The binder covers a surface of a Cellulomonas methyltransferase type 12 domain-containing protein where a loop rich in aspartate runs beside short stretches of helix. It is a 79-residue minibinder and meets this surface with its first and second helices. The structures and effects on binding described here are a prediction model's estimates, and none has been measured.

Target sequence: MADRVPARIRVAVDLVDPAPDARVLEVGCGPGVAMALLCDRLVDGHVTGLDRSATAIERAEKRLRRRLDDGTADLQHRDLTAFHGDGRPYDVVFAVDVNLFWTGPADAATARLRDLVAEDGRVHLLFRTPDGVDDDRPARLTAAALERAGFDTRTTVLDGVRCVTGTPRPPDAP

Starting binder: PSPEDRYNARVLRQLIRELEKLQRRRRRGEDDEDDDDDEIILIQYIYGFLGAVSNSRDRRVRRLMRRLMRLLYDFLASQ

This is the structural model for those sequences.
């Protein structure tokens, strides 16, 4: 059962490692596989998933039916740049293989992340590079965009997955 | 050519090589559902990379981009 989850999703869920009462946001949630795993780790916490694809949201709704019914999960058919939340910040925001952060200007998207994440929260943006391809551009450009939006960043590699982690800088920090 | 142009050309050659490998496996009937994740990752990456370097004016980069786009088109049309 657990062996059927893609490795990059397992890495993401382990890296997110939420407190039981955390508020978590997944950008580009797809069919809800990571969300389902996170729901199993939460006690009084909450996970919201965003995706632009109506088909992805429909699949996630089926996967997460019970968690949507009990309020642990929420799904939004929406672009990140149009998502403003409900006024309560997220402890963790993450995304797996969401190309918008490196394929063009990402400043609007990373500004939204800065507004959505709690001042003591964090962002994890994960990218799987295809086998046989030696390219750090997705992680490098993503880190640069986060830095411009007011995050300190760190990049690590776990099981072939490039993980860019951002933590908000204080507004007046040097 | 700039260091950025040489870097992009190297990655484009790698992407072309990997897509050719995938197409050869498909023609031999070796493709299966367990390989779908790797295929999706490669195709998504190709789209992203082509977008990221779309403004390059370097002749070699543009030529490799065209070759990759043709291979991608052929690969997708065979599905």
């Amino acid at each position: 059962m657990a062996d059927r989850v893609p490795a990059r999703i397992r890495v993401a869920v382990d890296l997110v490692d939420p407190a039981p009462d955390a508020r978590v946001l997944e950008v580009g949630c797809g069919p809800g596989v990571a969300m389902a795993l996170l729901c199993d780790r939460l006690v009084d916490g909450h996970v919201t998933g965003l995706d632009r694809s109506a088909t992805a949201i429909e699949r996630a709704e089926k996967r997460l039916r019970r968690r949507l019914d009990d309020g642990t999960a929420d799904l939004q058919h929406r672009d990140l740049t149009a998502f403003h939340g409900d006024g309560r910040p997220y402890d963790v925001v993450f995304a797996v293989d969401v190309n918008l952060f490196w394929t063009g200007p990402a400043d609007a998207a990373t500004a939204r992340l800065r507004d959505l994440v709690a001042e003591d929260g964090r962002v994890h943006l994960l990218f799987r590079t295809p086998d046989g391809v030696d390219d750090d551009r997705p992680a490098r450009l993503t880190a640069a965009a986060l830095e411009r939006a007011g995050f300190d960043t760190r990049t690590t590699v776990l099981d072939g997955v490039r993980c860019v982690t951002g933590t908000p800088r204080p507004p007046d920090a040097p | 050519p700039s260091p950025e142009d040489r870097y992009n050309a190297r990655v484009l050659r790698q992407l072309i090589r990997e897509l050719e490998k995938l197409q050869r496996r498909r023609r031999r009937g070796e493709d299966d559902e367990d390989d779908d994740d790797d295929e999706i990752i490669l195709i998504q990456y190709i789209y992203g990379f082509l977008g990221a370097v779309s403004n390059s004016r370097d002749r070699r980069v543009r030529r490799l981009m065209r070759r990759l786009m043709r291979l991608l088109y052929d690969f997708l049309a065979s599905q």

Every swap is made in the binder. Each design is built on and compared with the template, the best design so far, which at first is the starting binder.

What does R10F/E18D do? In the binder's first helix, R10 forms a salt bridge and a backbone hydrogen bond with target D134, while E18 rests against target G132.

Result: Predicted affinity decreases, and the template stays. The model cannot place this design reliably, so its contacts are unknown. Phenylalanine cannot make arginine's polar bonds and aspartate has less reach than glutamate, but either swap could be responsible.

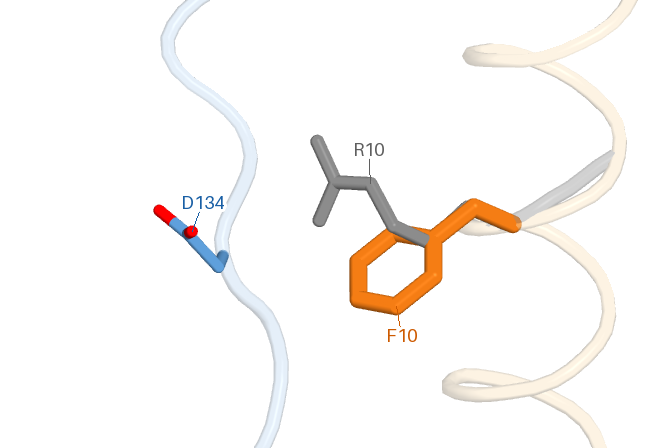
R10F near target D134, with the design laid onto the earlier pose; in the close-ups the old side chain is gray, the new one orange and target residues blue. Throughout, dashed lines are the polar contacts of just the one model drawn; the text goes by what most predictions agree on, which may be fewer bonds.

How does Q14E fare? Binder Q14, also in the first helix, lies against target V133 and hydrogen-bonds to the backbone of D134.

Result: Predicted affinity is essentially unchanged, and the swap is not kept. Glutamate has nearly the shape of glutamine and preserves both contacts, which may explain the tolerance. Binder R10 loses its salt bridge to target D134 at no evident cost.

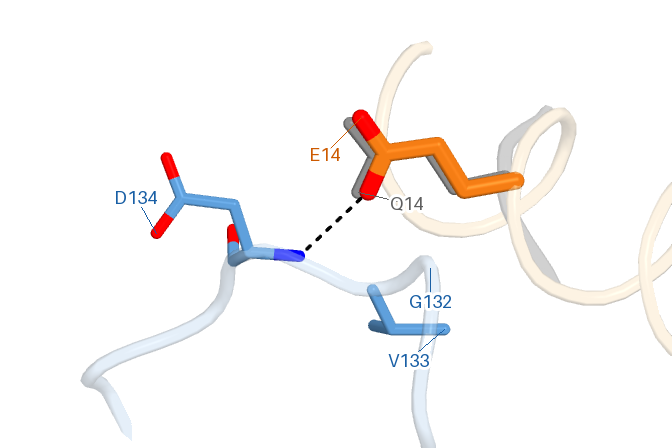
Q14E with target G132, V133 and D134.

What follows from Y7E/G51A? Binder Y7, in the first helix, packs on target D135 and hydrogen-bonds to D135 and D136. Binder G51, in the second, only grazes target T103.

Result: The modelled interface improves, and this design becomes the template. The contacts explain little: E7 gives up the tyrosine's bonds and puts a negative charge near target D135, while A51 still only grazes T103. Binder F49 does gain contact with target R137, and alanine may steady the helix better than glycine, but neither swap can be credited alone.

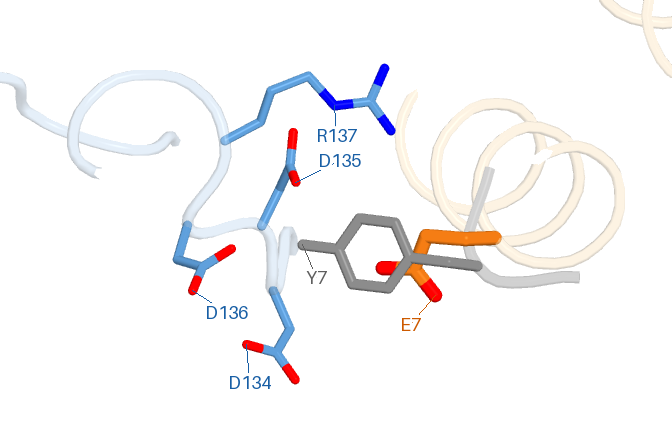
Y7E with target D134, D135, D136 and R137.

What about A52L? Binder A52, in the second helix, packs against target W102.

Result: The swap is predicted to strengthen binding and joins the template. Leucine keeps the contact with target W102 and also reaches R137 and L141. A larger nonpolar side chain probably covers hydrophobic surface that alanine leaves exposed.

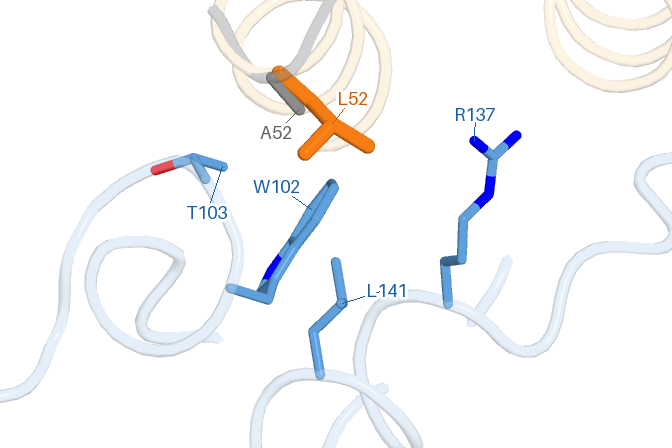
A52L with target W102, T103, R137 and L141.

Does R10S matter? In this template, binder R10 hydrogen-bonds to the backbone of target D134.

Result: Predicted affinity holds level, so the template keeps arginine. The short serine makes no lasting contact with the target, and binder Y45 loses touch with target T129. The arginine's hydrogen bond appears dispensable.

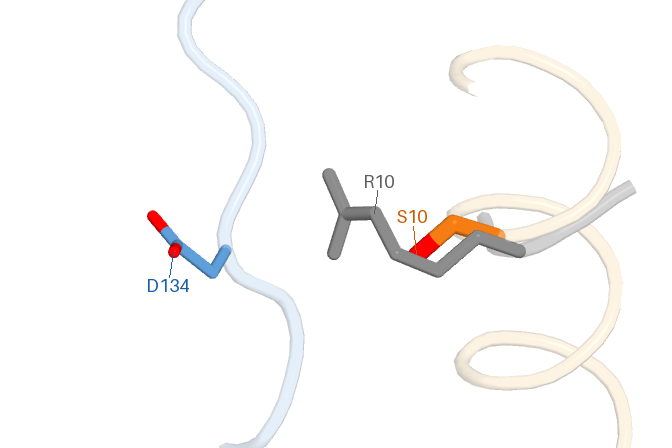
R10S with target D134.

How does E7A/I41V compare? Binder E7 touches target R137 and sits near the like charge of D135. Binder I41, in the second helix, packs on target R128 and P130.

Result: The modelled interface is about as good as before, and neither swap is kept. A7 scarcely reaches target R137, while V41 retains the isoleucine's partners and adds R8. Binder D37 gains a salt bridge to target R128. Removing the charge at position 7 brings no net benefit, at least in this pairing.

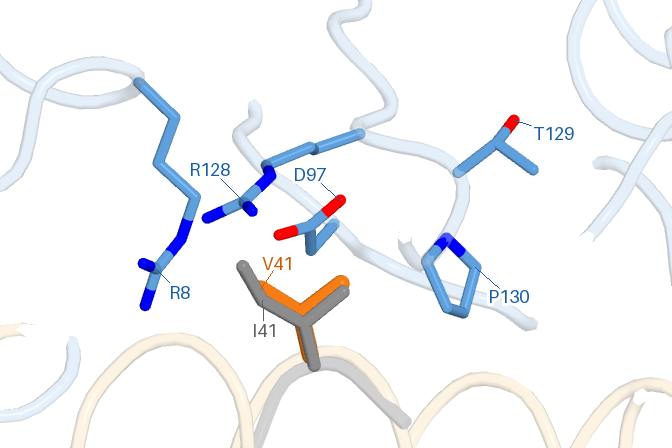
I41V with target R8, D97, R128, T129 and P130.

What happens with Q14Y/D38R? Binder Q14 contacts target V133 and the D134 backbone, and D38, in the second helix, lies near the like-charged target D131.

Result: Predicted binding hardly moves, and the template stands. Y14 packs on target G132 and V133 and hydrogen-bonds to the D131 backbone, while R38 finds no steady partner despite its opposite charge. Binder R10 and V11 lose their contacts with target D134 and D135, so gains and losses may cancel.

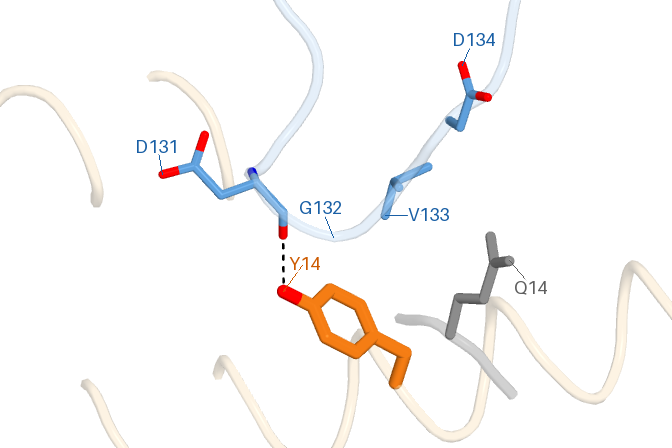
Q14Y with target D131, G132, V133 and D134.

What is the effect of D37E? Binder D37, in the second helix, forms a salt bridge with target R8.

Result: There is no clear change in predicted affinity, and aspartate stays in the template. The longer glutamate keeps the salt bridge and also touches target P6. Either acid seems able to serve this arginine.

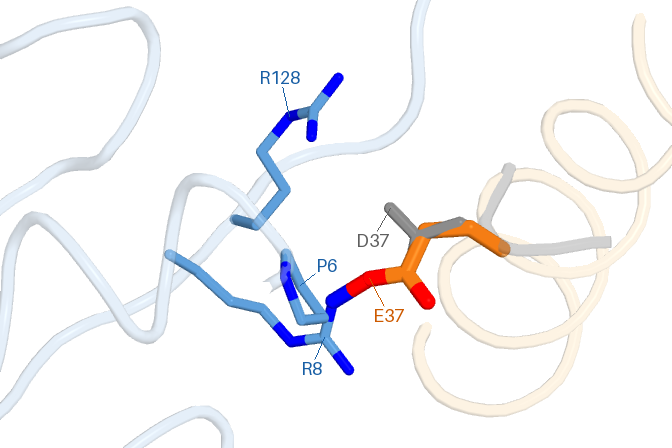
D37E with target P6, R8 and R128.

And I41L? Binder I41 rests on target R128 and P130.

Result: The modelled interface is no better or worse, so the swap is set aside. Leucine covers the same residues, suggesting that the branching of this side chain matters little. Elsewhere, binder D37 gains a salt bridge to target R128, and binder Q44 loses a backbone hydrogen bond with target N99.

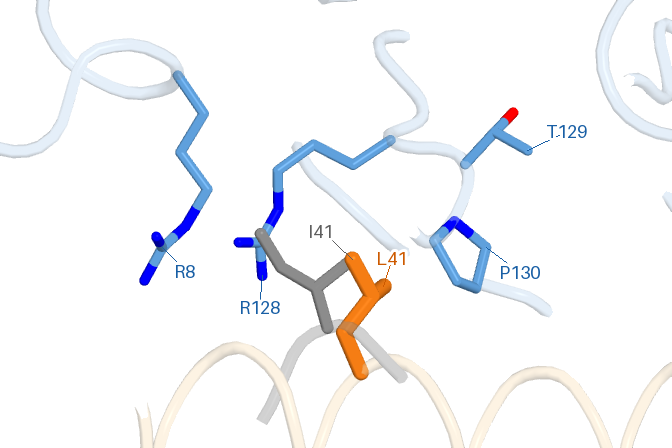
I41L with target R8, R128, T129 and P130.

What does Y45H bring? From the second helix, binder Y45 packs on target W102, T129, P130, D135 and P138 and hydrogen-bonds to D135.

Result: Predicted affinity increases, and histidine enters the template. H45 lets go of target W102 and T129 but keeps the remaining packing and the hydrogen bond, and binder F49 now touches target D135. The smaller ring may fit more comfortably against the loop while still offering the aspartate a polar partner.

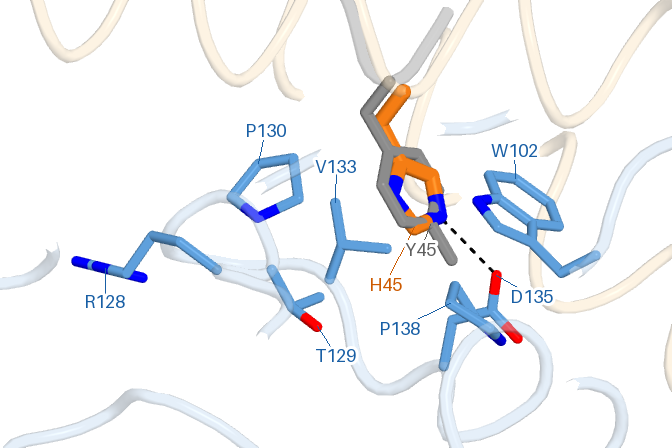
Y45H with target W102, R128, T129, P130, V133, D135 and P138.

How does N8A/E18R turn out? In the first helix, binder N8 hydrogen-bonds to target R137, and E18 lies against target G132.

Result: The pair is predicted to weaken binding and is dropped. A8 has no side-chain group for the hydrogen bond and hardly meets target R137. R18 packs on target D131 and G132 and bonds to the D131 backbone. Losing the asparagine's bond is a plausible cause, though the arginine could also be responsible.

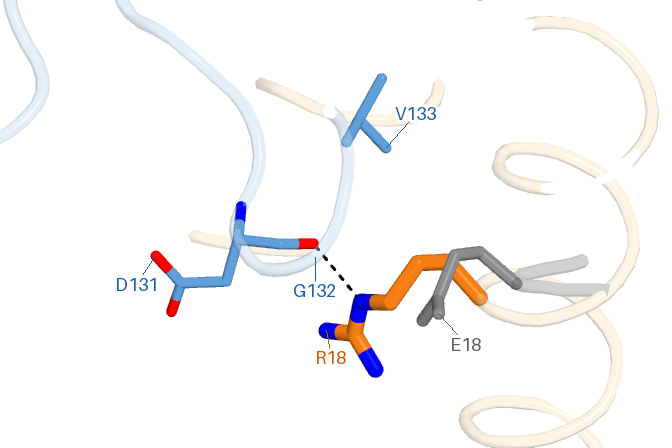
E18R with target D131, G132 and V133.

What comes of V11Y/A51N? Binder V11, in the first helix, packs on target D135, and A51 just brushes target T103.

Result: The modelled interface deteriorates sharply, and the template is unchanged. Y11 spreads over target D134, D135 and R137, while N51 packs on T103 and bonds to the G104 backbone. Binder R10 loses its bond to target D134, and F49 its contact with D135. Tyrosine may crowd the loop, or asparagine may suit the helix poorly; the pairing cannot separate these explanations.

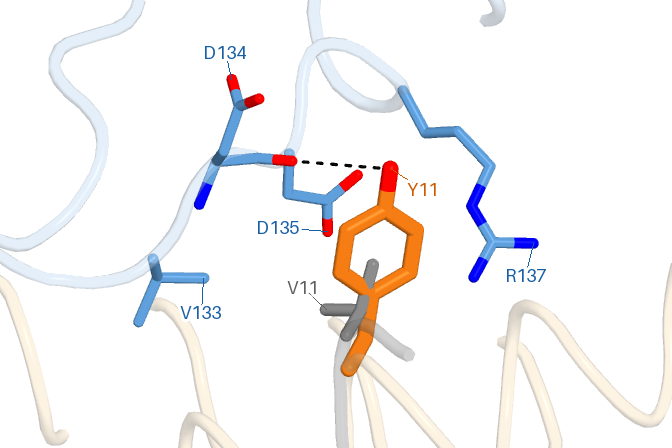
V11Y with target V133, D134, D135 and R137.

Does E7Q make a difference? Binder E7 holds its negative charge close to target D135.

Result: Predicted affinity stays much the same, and E7 remains. The neutral glutamine removes the like-charge pairing and packs on target R137. Together with the earlier alanine design, this suggests that the repulsion costs little.

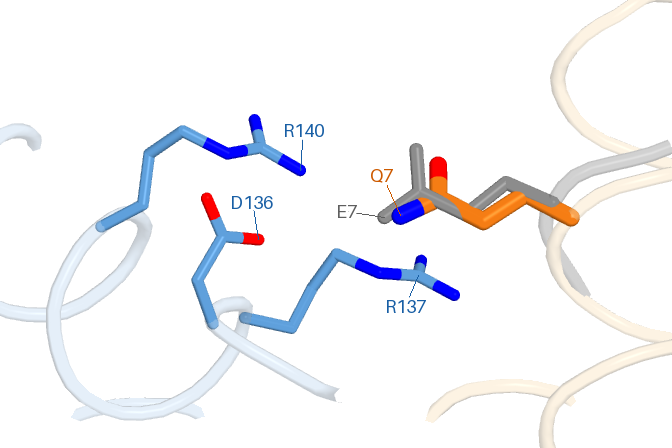
E7Q with target D136, R137 and R140.

What does L15I/E18D change? Binder L15 and E18, a turn apart in the first helix, lie against target V133 and G132, respectively.

Result: Predicted affinity decreases steeply, and both swaps are discarded. Each new residue keeps its predecessor's partner, so the contacts do not explain the drop. Binder R10 loses a salt bridge to target D134, but Q14E tolerates that loss. Isoleucine and aspartate generally favor helices less than leucine and glutamate, which might contribute.

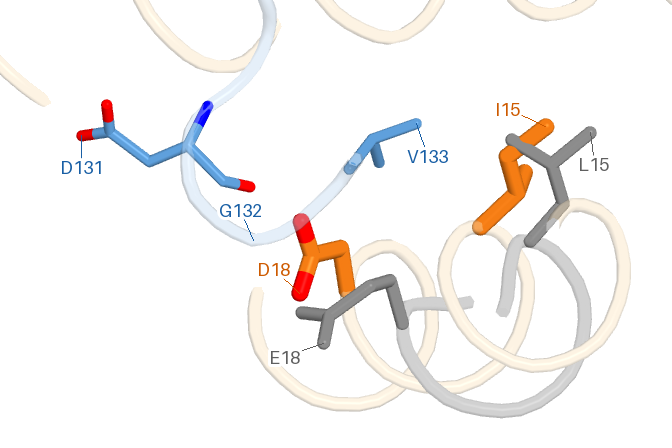
L15I and E18D with target D131, G132 and V133.

How about E18T/I41S? Binder E18 packs on target G132, and I41 on target R128 and P130.

Result: The modelled interface comes out about even, and the template is retained. T18 only skims the target loop. S41 leaves target P130 but keeps R128 and hydrogen-bonds to D97, while binder D38 gains a salt bridge to target R128. These polar contacts may make up for the lost packing.

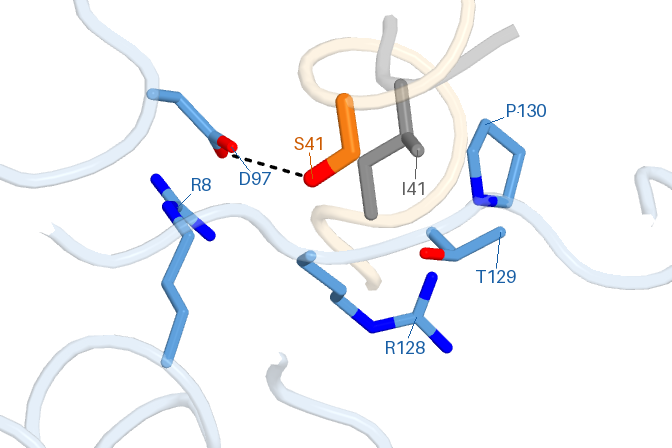
I41S with target R8, D97, R128, T129 and P130.

Where does L52V lead? Binder L52 packs on target W102, R137 and L141.

Result: Predicted binding is similar, and leucine stays. Valine keeps target W102 and trades R137 and L141 for T103. The earlier gain over alanine may therefore come from added nonpolar bulk near the tryptophan more than from reaching L141 in particular.

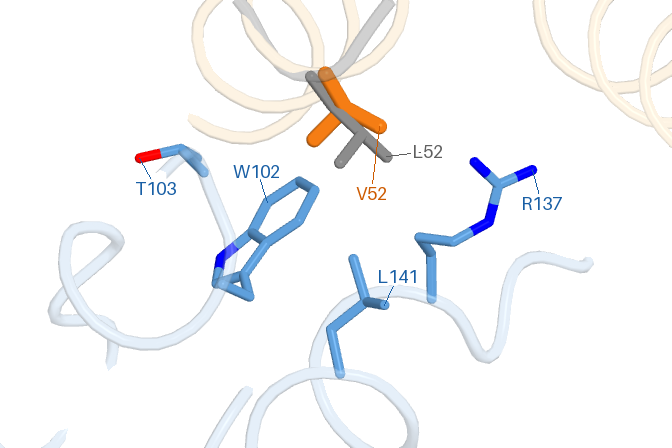
L52V with target W102, T103, R137 and L141.

What does G48P do? Binder G48, within the second helix, lightly touches target N99, W102 and T103.

Result: This swap is predicted to weaken binding and is left out. Proline packs on target N99 and W102, but binder Q44 loses its backbone hydrogen bond with N99, and F49 its contact with target R137. Lacking a backbone NH, proline probably distorts the helix and shifts its neighbors.

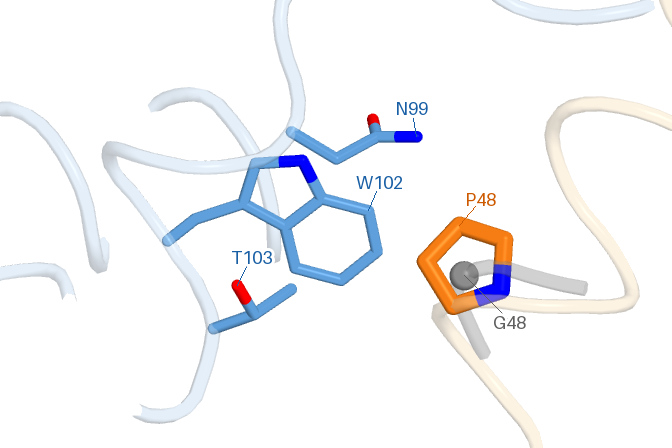
G48P with target N99, W102 and T103.

How does D37E/Q44N fare? Binder D37 forms a salt bridge with target R8. Binder Q44, in the same helix, hydrogen-bonds to the backbone of target D97 and makes a backbone hydrogen bond with N99.

Result: The modelled interface improves, and both swaps enter the template. E37 keeps the salt bridge and touches target P6. N44 preserves the glutamine's bonds and adds another to target N99. Since D37E alone makes little difference on an earlier template, the shorter amide at position 44 is the likelier source of the gain.

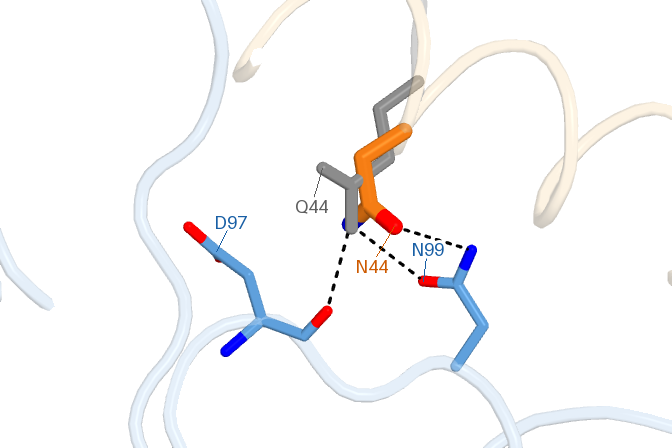
Q44N with target D97 and N99.

The best design overall carries Y7E/D37E/Q44N/Y45H/G51A/A52L. Its predicted binding is far stronger than the starting binder's, and its interface is modelled with confidence.

Final binder: PSPEDRENARVLRQLIRELEKLQRRRRRGEDDEDDDEDEIILINHIYGFLALVSNSRDRRVRRLMRRLMRLLYDFLASQ

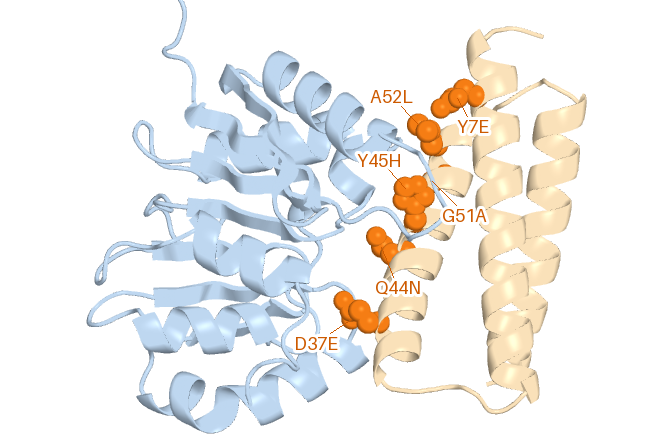
The whole final complex, with the target pale blue, the binder pale orange and side chains that differ from the start as orange spheres.

The predictions favor a binder whose second helix offers a nonpolar leucine or valine at position 52 against target W102, and histidine at 45 to pack on target P130 and P138 and bond to D135. They also favor asparagine at 44 for target D97 and N99, with an acid at 37 facing target R8. Binder F49 adds aromatic packing on target W102, D135 and R137, although it is never swapped.

In the first helix, the favored designs retain N8 for target R137, a compact V11 against D135 and L15 against V133, though these are only tested in paired swaps. Binder positions 7, 10, 14 and 41 accept varied side chains, and removing nearby like charges brings no clear predicted gain.

The predictions argue against proline at 48 and against the pairs V11Y/A51N, L15I/E18D, N8A/E18R and R10F/E18D. Aspartate at 18 appears in two of these, making it suspect without isolating it. Extra contacts alone are a poor guide here: the predictions seem to favor side chains that fit the target while leaving the binder's helices undisturbed.